# Designing a minibinder against a Flavobacterium matrixin family metalloprotease

This site on a matrixin family metalloprotease from Flavobacterium sp. poses a two-part chemical problem. A strand offers backbone groups that need hydrogen-bond partners, while the helix beside it presents greasy side chains interspersed with lysines. The starting 80-residue minibinder met them with a strand and a helix of its own.

Target sequence: MINLQKKNIADSLDFILGLTSKDISVTKKDKWGKIKTPTYKYADWGIMGLAYCPGNSCIVSTFRIQHPSSKKHFTRFKKVAVHEFGHNLGLPHCPDKTCVMTDAVESVKTIDNAKLELCGKCKSQLD

Starting binder: SSRRFRILVKVDDASPSEIEAVKQVFGILFGGSSSSDPDDDPDDDPDDDEDPPKKPKKASFDDADSGAFRSLYFYFRRPD

Folding the sequences together gives this model.
Amino acid sequence: MINLQKKNIADSLDFILGLTSKDISVTKKDKWGKIKTPTYKYADWGIMGLAYCPGNSCIVSTFRIQHPSSKKHFTRFKKVAVHEFGHNLGLPHCPDKTCVMTDAVESVKTIDNAKLELCGKCKSQLD
Amino acid sequence: SSRRFRILVKVDDASPSEIEAVKQVFGILFGGSSSSDPDDDPDDDPDDDEDPPKKPKKASFDDADSGAFRSLYFYFRRPD
């Protein structure tokens, strides 16, 4: 069923993907709502992407995944984009470290270790 | 009947290669290829043992391209 919000924006978008070459970050806080320590690290914690799960919008930044090899650069980009859009579609982080939905919040090494594909469990959640 | 997904991609600097990579991302998620063999493959590129280049010169810190976002619209059908 189409909800009223989508009808009100008329033939509207189902999803928005932002792609930027600029750095993006979040503030990481503890369970008390305070910025985690050391503050200089967590007040401006760099990330490669962010998405609602589930949701209608996500953003991917290429700033932290740059690599002199364009092959590696675009492979990383595709992995991050599939990961973030997967969150929009409702996929949580996957415990399989080779799944593209693995938790790779802070390291390109984790991204490089994952395959550019959904594992069977994650894939079944989409169909 | 199939559903249509309407996807806006906003990019601030879109090369042809980036646009092509976006198409591939949606192909992976929505299965848009006719011969969908997932064969990208297992060769180890032996060339990297490093972190990504650390702190590239954030050359864009001068905000040289602050208004360069472009809108790309993609339309996909899914049977489900």

All structures and outcomes here came from computation, and none from experiment. Mutations always refer to the binder, and each variant was compared with the parent, meaning the best design up to that point.

## 1. Variant F5V/F30L/D48K/S60A

F5V/F30L/D48K/S60A was disfavored by the calculation, and no reliable complex emerged. In the parent, binder F5 lay against target D14 and F15, binder F30 against target F85 and L89, and binder D48 formed a salt bridge with target K72. Shrinking two aromatics while reversing that charge could have hurt in several ways.

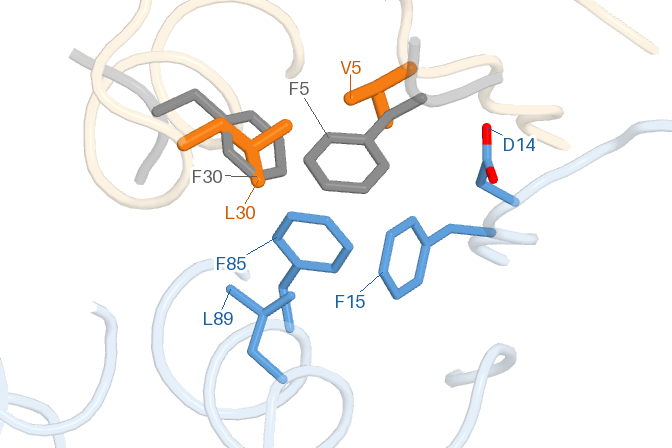
F5V and F30L near target D14, F15, F85 and L89, with old side chains in gray, new ones in orange and target residues in blue. The close-ups each come from a single predicted structure, whose polar contacts are dashed; the text follows the consensus of the predictions, so the two can differ.

## 2. Variant L29Q/F30A/P52L/Y73L

The combination L29Q/F30A/P52L/Y73L was a poorer predicted binder, again without a dependable pose. Binder L29 and F30 had together covered target V82, F85 and L89. A polar amide and a methyl group probably made poor cover for that greasy patch, although binder Y73 had also touched target L13.

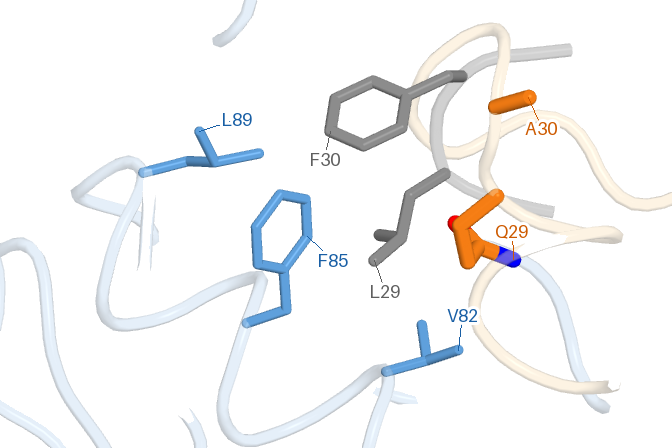
L29Q and F30A beside target V82, F85 and L89.

## 3. Variant L8R

L8R was predicted to be harmless but no improvement. Arginine gave up the leucine's contacts with target L13 and I16, yet kept the backbone hydrogen bonds to target F15 and L17. Those bonds need no particular side chain, which may explain the tolerance.

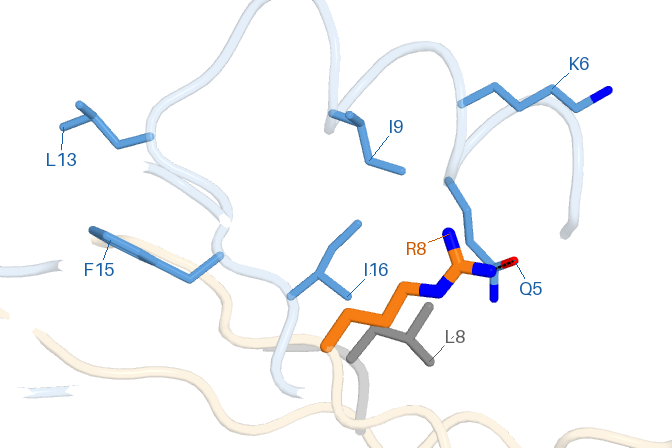
L8R with target L13, F15 and I16 among its neighbors.

## 4. Variant F5G/E18Y/I28M

F5G/E18Y/I28M was computed to be about neutral. Binder Y18 reached beyond the glutamate's partner, target F74, to L19, T62 and F77, and hydrogen-bonded to H73. Glycine at binder position 5 lost the contacts with target D14 and F15, while binder M28 kept the isoleucine's partners. Gains and losses may have cancelled.

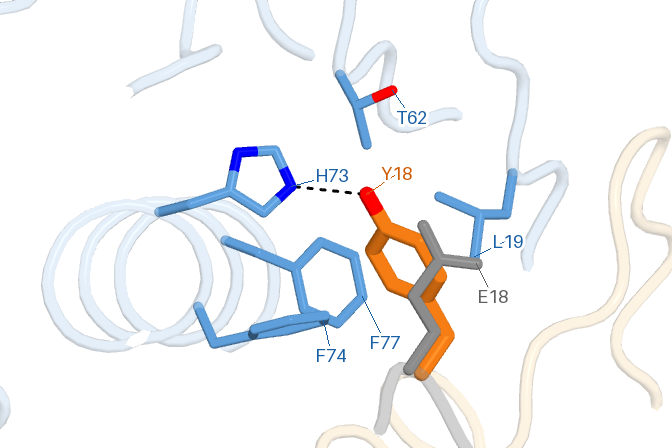
E18Y among target L19, T62, H73, F74 and F77.

## 5. Variant F5I/D12E/P52L

F5I/D12E/P52L was expected to leave affinity about unchanged. The longer E12 of the binder still hydrogen-bonded to target T20 but lost the bonds to L19 and S21, and binder I5 retained only target F15. The contacts did not explain why these losses cost so little.

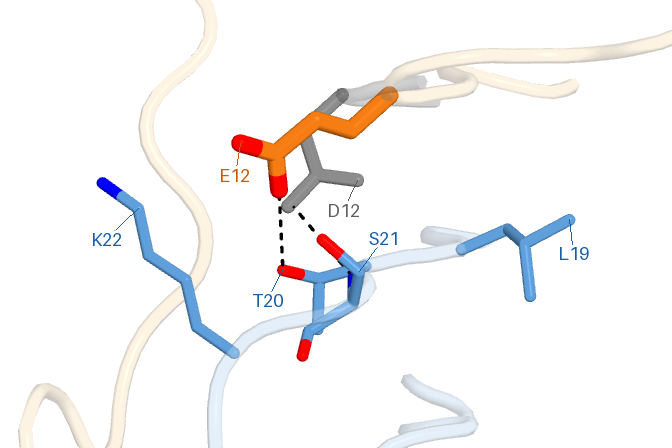
D12E next to target L19, T20, S21 and K22.

## 6. Variant V25A

V25A was favored by the calculation and became the parent. The binder's valine had touched target K78, A81 and V82, whereas alanine touched only K78. As the binder resettled, its V22 reached target A81, its E18 reached target F77 and its F5 reached target F85. The branched valine may have been propping the two helices apart, so a smaller residue let its neighbors fit better.

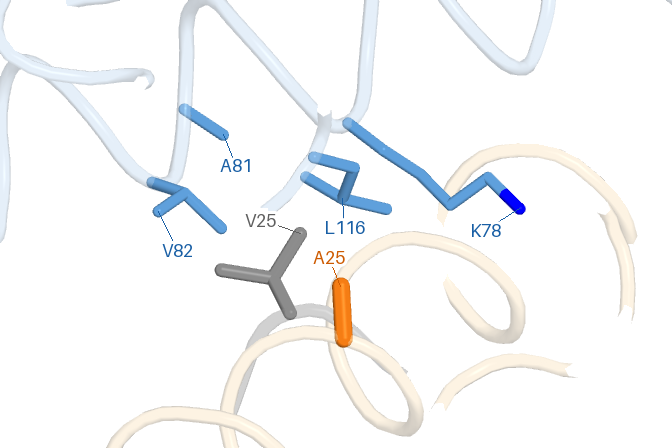
V25A facing target K78, A81, V82 and L116.

## 7. Variant K10L/D47N/P52V

K10L/D47N/P52V was predicted to be very harmful, leaving no credible complex. Binder K10 had paired with target L17 and L19 through its backbone, which leucine could also do, and the two loop residues had made little or no contact. The old contacts offered no clear explanation.

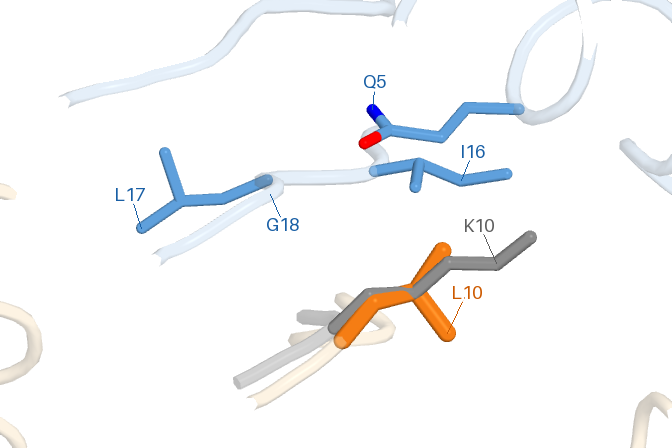
K10L near target Q5, I16, L17 and G18.

## 8. Variant I7V/D13L/E50D

The calculation strongly disfavored I7V/D13L/E50D and could not place it reliably. Binder I7 had bridged target F15 and F85, linking the strand and helix surfaces, and binder D13 had hydrogen-bonded to target S21. Either a shorter bridge or the loss of that polar partner could have been responsible.

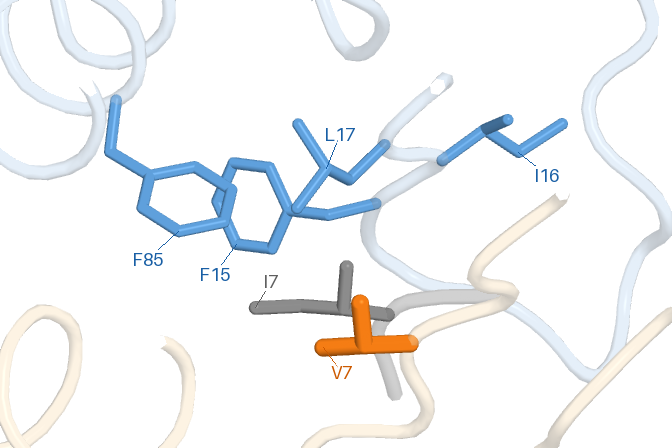
I7V with target F15, I16, L17 and F85.

## 9. Variant E18W

On its own, E18W gave a much poorer predicted binder with no trustworthy pose. The binder's glutamate had hydrogen-bonded to target H73 and rested against F74 and F77. Tyrosine had been accommodated in variant 4, in a different background, so ring character alone was an unlikely cause. The larger indole may have been unable to fit while reaching H73.

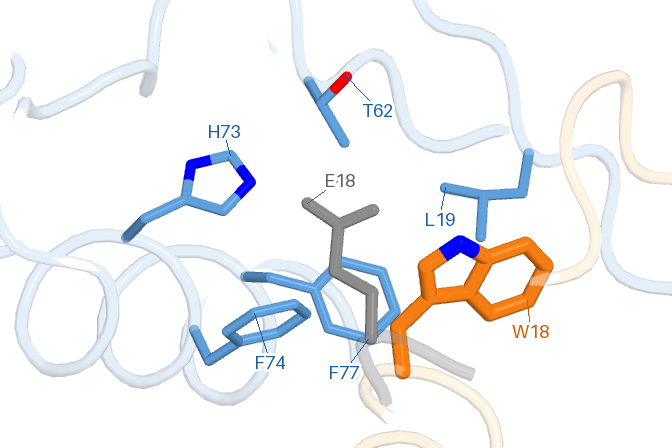
E18W beside target L19, T62, H73, F74 and F77.

## 10. Variant L8R/V22A/D47N

L8R/V22A/D47N was expected to reduce affinity. Binder R8 kept the strand pairing and binder N47 stayed clear of the target, but alanine at position 22 held only target F77 and lost A81. Binder F5, V11 and E18 also lost contacts, while a few formed elsewhere. Removing the valine's bulk was a plausible cause, though it was not isolated.

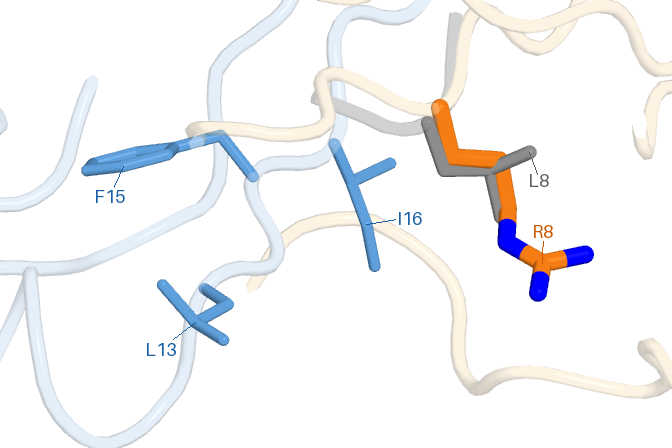
L8R near target L13, F15 and I16.

## 11. Variant L8R

Tried alone in the V25A parent, L8R was again computed to be neutral. The backbone bonds to target F15 and L17 survived, and binder F61 traded target L50 for G18. This pointed to V22A or D47N, or the combination, as the trouble in variant 10.

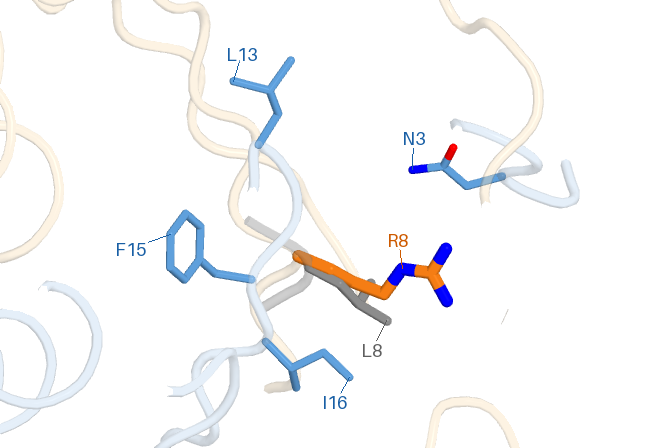
L8R alongside target N3, L13, F15 and I16.

## 12. Variant F26R/F30V/D39W/D45L

F26R/F30V/D39W/D45L was computed to be highly unfavorable, and its placement was uncertain. Binder F26 had lain against target L17, A81, V82 and F85, and binder F30 had spread over a patch including F85, L89, L118 and L126. Burying a charge there while shrinking F30 was probably costly. D45L also removed a salt bridge to target K72.

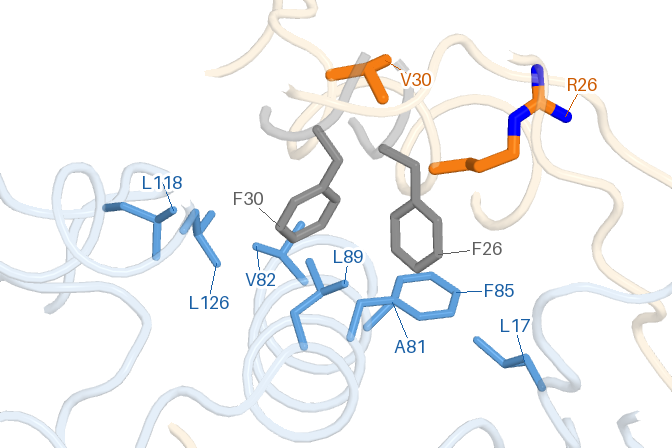
F30V and F26R against target L17, A81, V82, F85, L89, L118 and L126.

## 13. Variant E50D

E50D made no appreciable difference to predicted binding. The binder's glutamate had only grazed target E106, and aspartate found no lasting partner. By inference, I7V and D13L were the likelier culprits in variant 8.

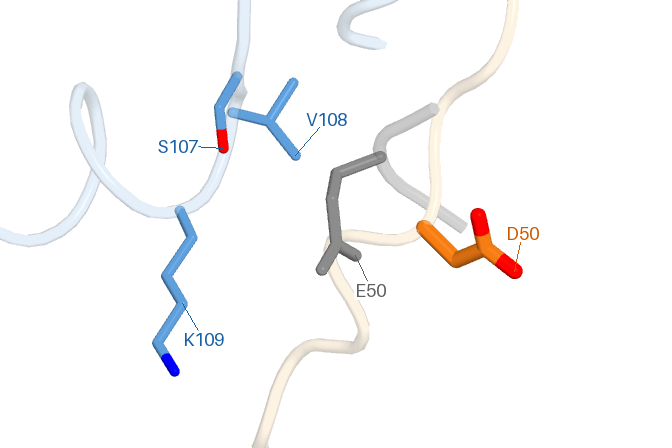
E50D near target S107, V108 and K109.

## 14. Variant E18D/A21Q/L29A

E18D/A21Q/L29A was expected to reduce affinity sharply and yielded no convincing complex. Aspartate may have been too short to replace binder E18 at target H73. Glutamine added bulk where binder A21 met target K78, and alanine removed most of the side chain with which binder L29 touched target V82 and L116. These effects could not be separated.

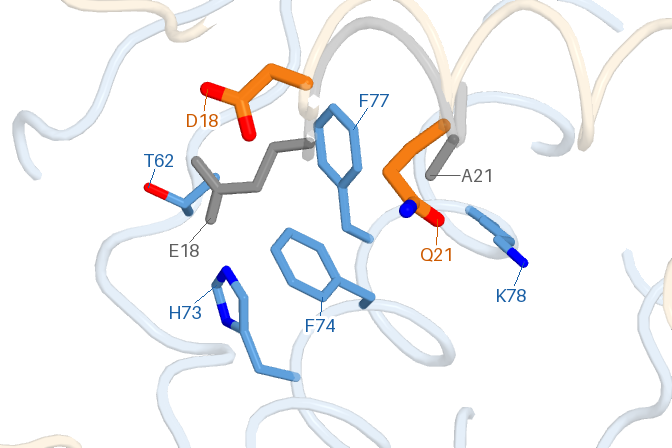
E18D and A21Q by target T62, H73, F74, F77 and K78.

## 15. Variant K10R/F26T/D39E/P53Q

K10R/F26T/D39E/P53Q was a far poorer predicted binder that could not be positioned with confidence. K10R and D39E conserved charge, and binder P53 had bonded to target R64 through its backbone. The strongest suspect was F26T, which put a small polar residue against the nonpolar surface around target V82 and F85.

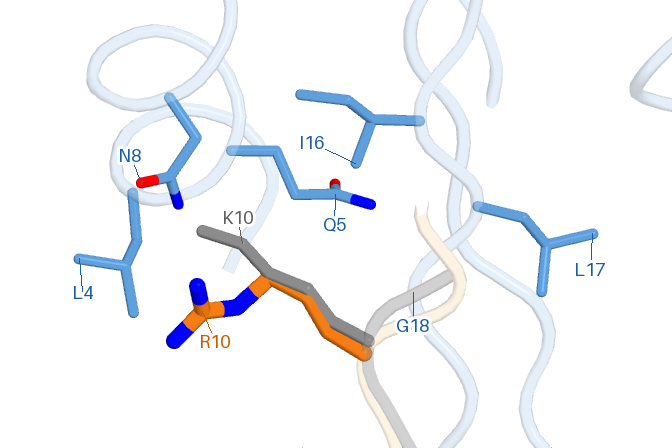
K10R among target L4, Q5, N8, I16, L17 and G18.

## 16. Variant L8R/A14M/P52V/P56M

L8R/A14M/P52V/P56M was predicted to be helpful, and all four mutations were carried forward. Binder A14 had made no lasting contact, but methionine reached target L19, T20 and F77, and binder D12 regained its hydrogen bond to the backbone of target S21. Binder R8 kept the strand pairing, while V52 and M56 lost the prolines' contacts. A flexible nonpolar chain filling the space between target strand and helix was the most plausible gain, though A14M was never tested alone.

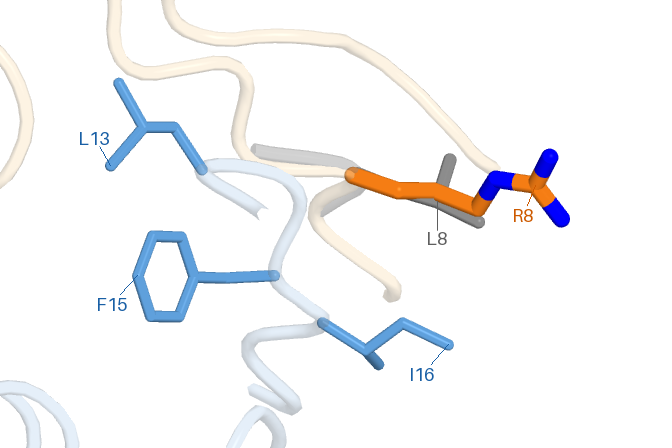
L8R next to target L13, F15 and I16.

## 17. Variant D47N

D47N was neither favored nor disfavored by the calculation. Neither side chain engaged the target steadily, so the charge seemed dispensable. That added to the suspicion on V22A in variant 10.

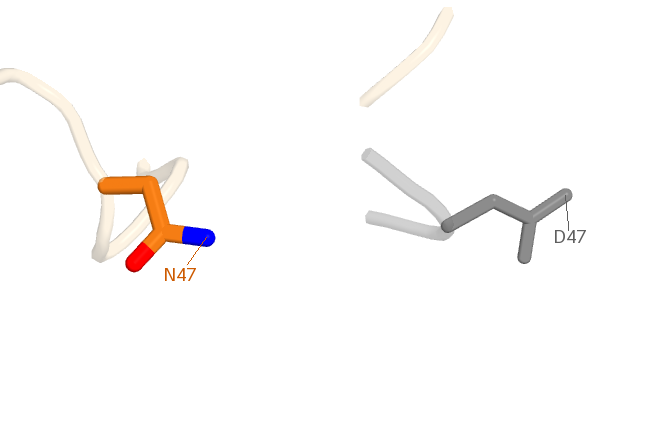
D47N, with the old binder laid onto the new pose and no target residue close enough to be drawn.

## 18. Variant V9I/E18G/R78K

V9I/E18G/R78K was predicted to be severely harmful, with no reliable binding mode. Glycine removed the side chain with which binder E18 engaged target H73, F74 and F77, and it tends to destabilize helices. Isoleucine might also have crowded the spot where binder V9 met target L17 and L19. Binder R78 had only brushed the target.

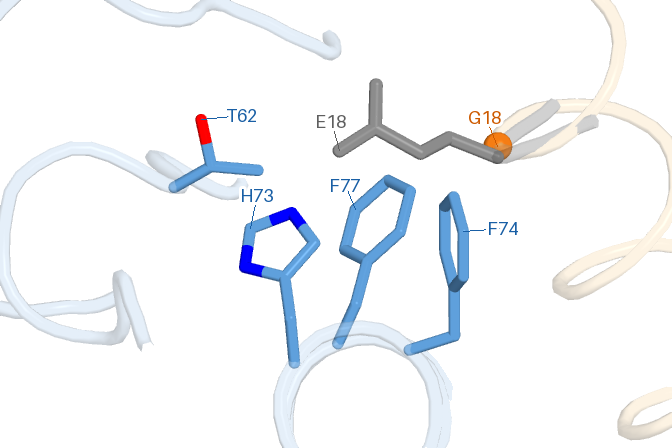
E18G facing target T62, H73, F74 and F77.

## 19. Variant K10L/F26L/A59L

K10L/F26L/A59L was expected to enhance affinity and replaced the parent. Binder L10 kept the backbone bonds to target L17 and L19 and exchanged a contact with target I2 for one with I16. Binder L26 gave up target L17 and A81 but still covered V82 and F85, and binder L59 newly reached target L50. Each leucine thus met nonpolar partners, though none could be credited alone. Evidently K10L was not harmful in every setting, despite variant 7.

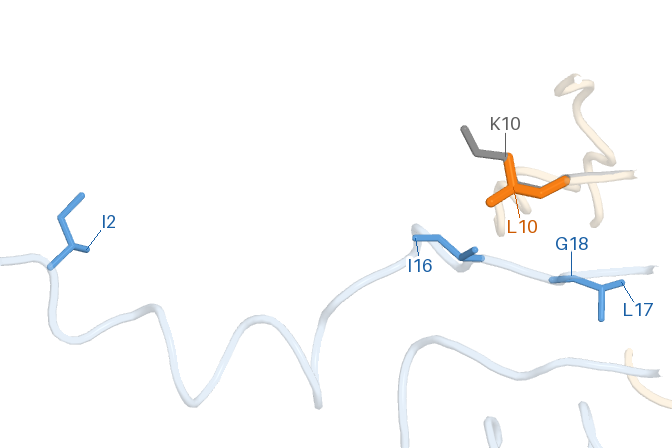
K10L with target I2, I16, L17 and G18.

## What the predictions favor at this site

Variant 19 was the best design overall, a far better predicted binder than the start, with a confidently modelled interface. It carried L8R/K10L/A14M/V25A/F26L/P52V/P56M/A59L.

Final binder: SSRRFRIRVLVDDMSPSEIEAVKQALGILFGGSSSSDPDDDPDDDPDDDEDVPKKMKKLSFDDADSGAFRSLYFYFRRPD

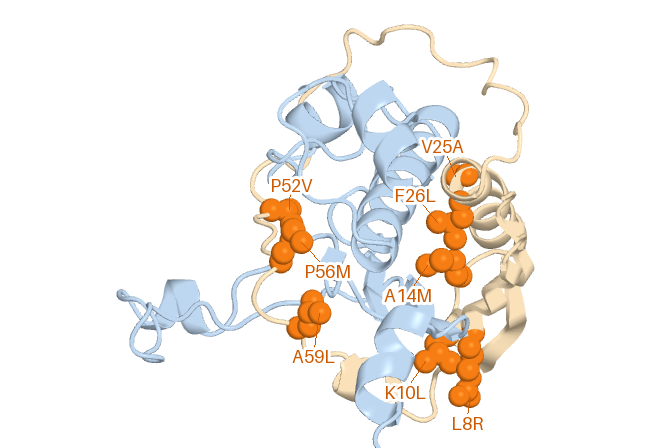
The final complex, with the target in pale blue, the binder in pale orange and side chains that differ from the start as orange spheres.

The predictions favored a binder strand whose positions 6, 8, 10 and 12 paired through the backbone with target L13, F15, L17 and L19. Position 8 accepted leucine or arginine, while nonpolar F5, I7, V9 and V11 covered the target's greasy side chains. Just beyond, binder D12 and D13 supplied hydrogen bonds to target T20 and S21, and binder M14 reached into the space between target L19 and F77.

On the binder helix, the calculations preferred alanine over valine at position 25, flanked by nonpolar bulk at 22, 26, 29 and 30 against the target face running from F77 to L89. Position 18 appeared to suit a side chain able to lie along target F74 and F77 and hydrogen-bond to H73, as glutamate and tyrosine did. Loop positions 47 and 50 tolerated conservative changes.

The clearest thing to avoid was tryptophan at binder position 18. On weaker evidence from combined mutations, the predictions also argued against short residues there, polar residues at 26 or 29, and trimming I7, V22, L29 or F30.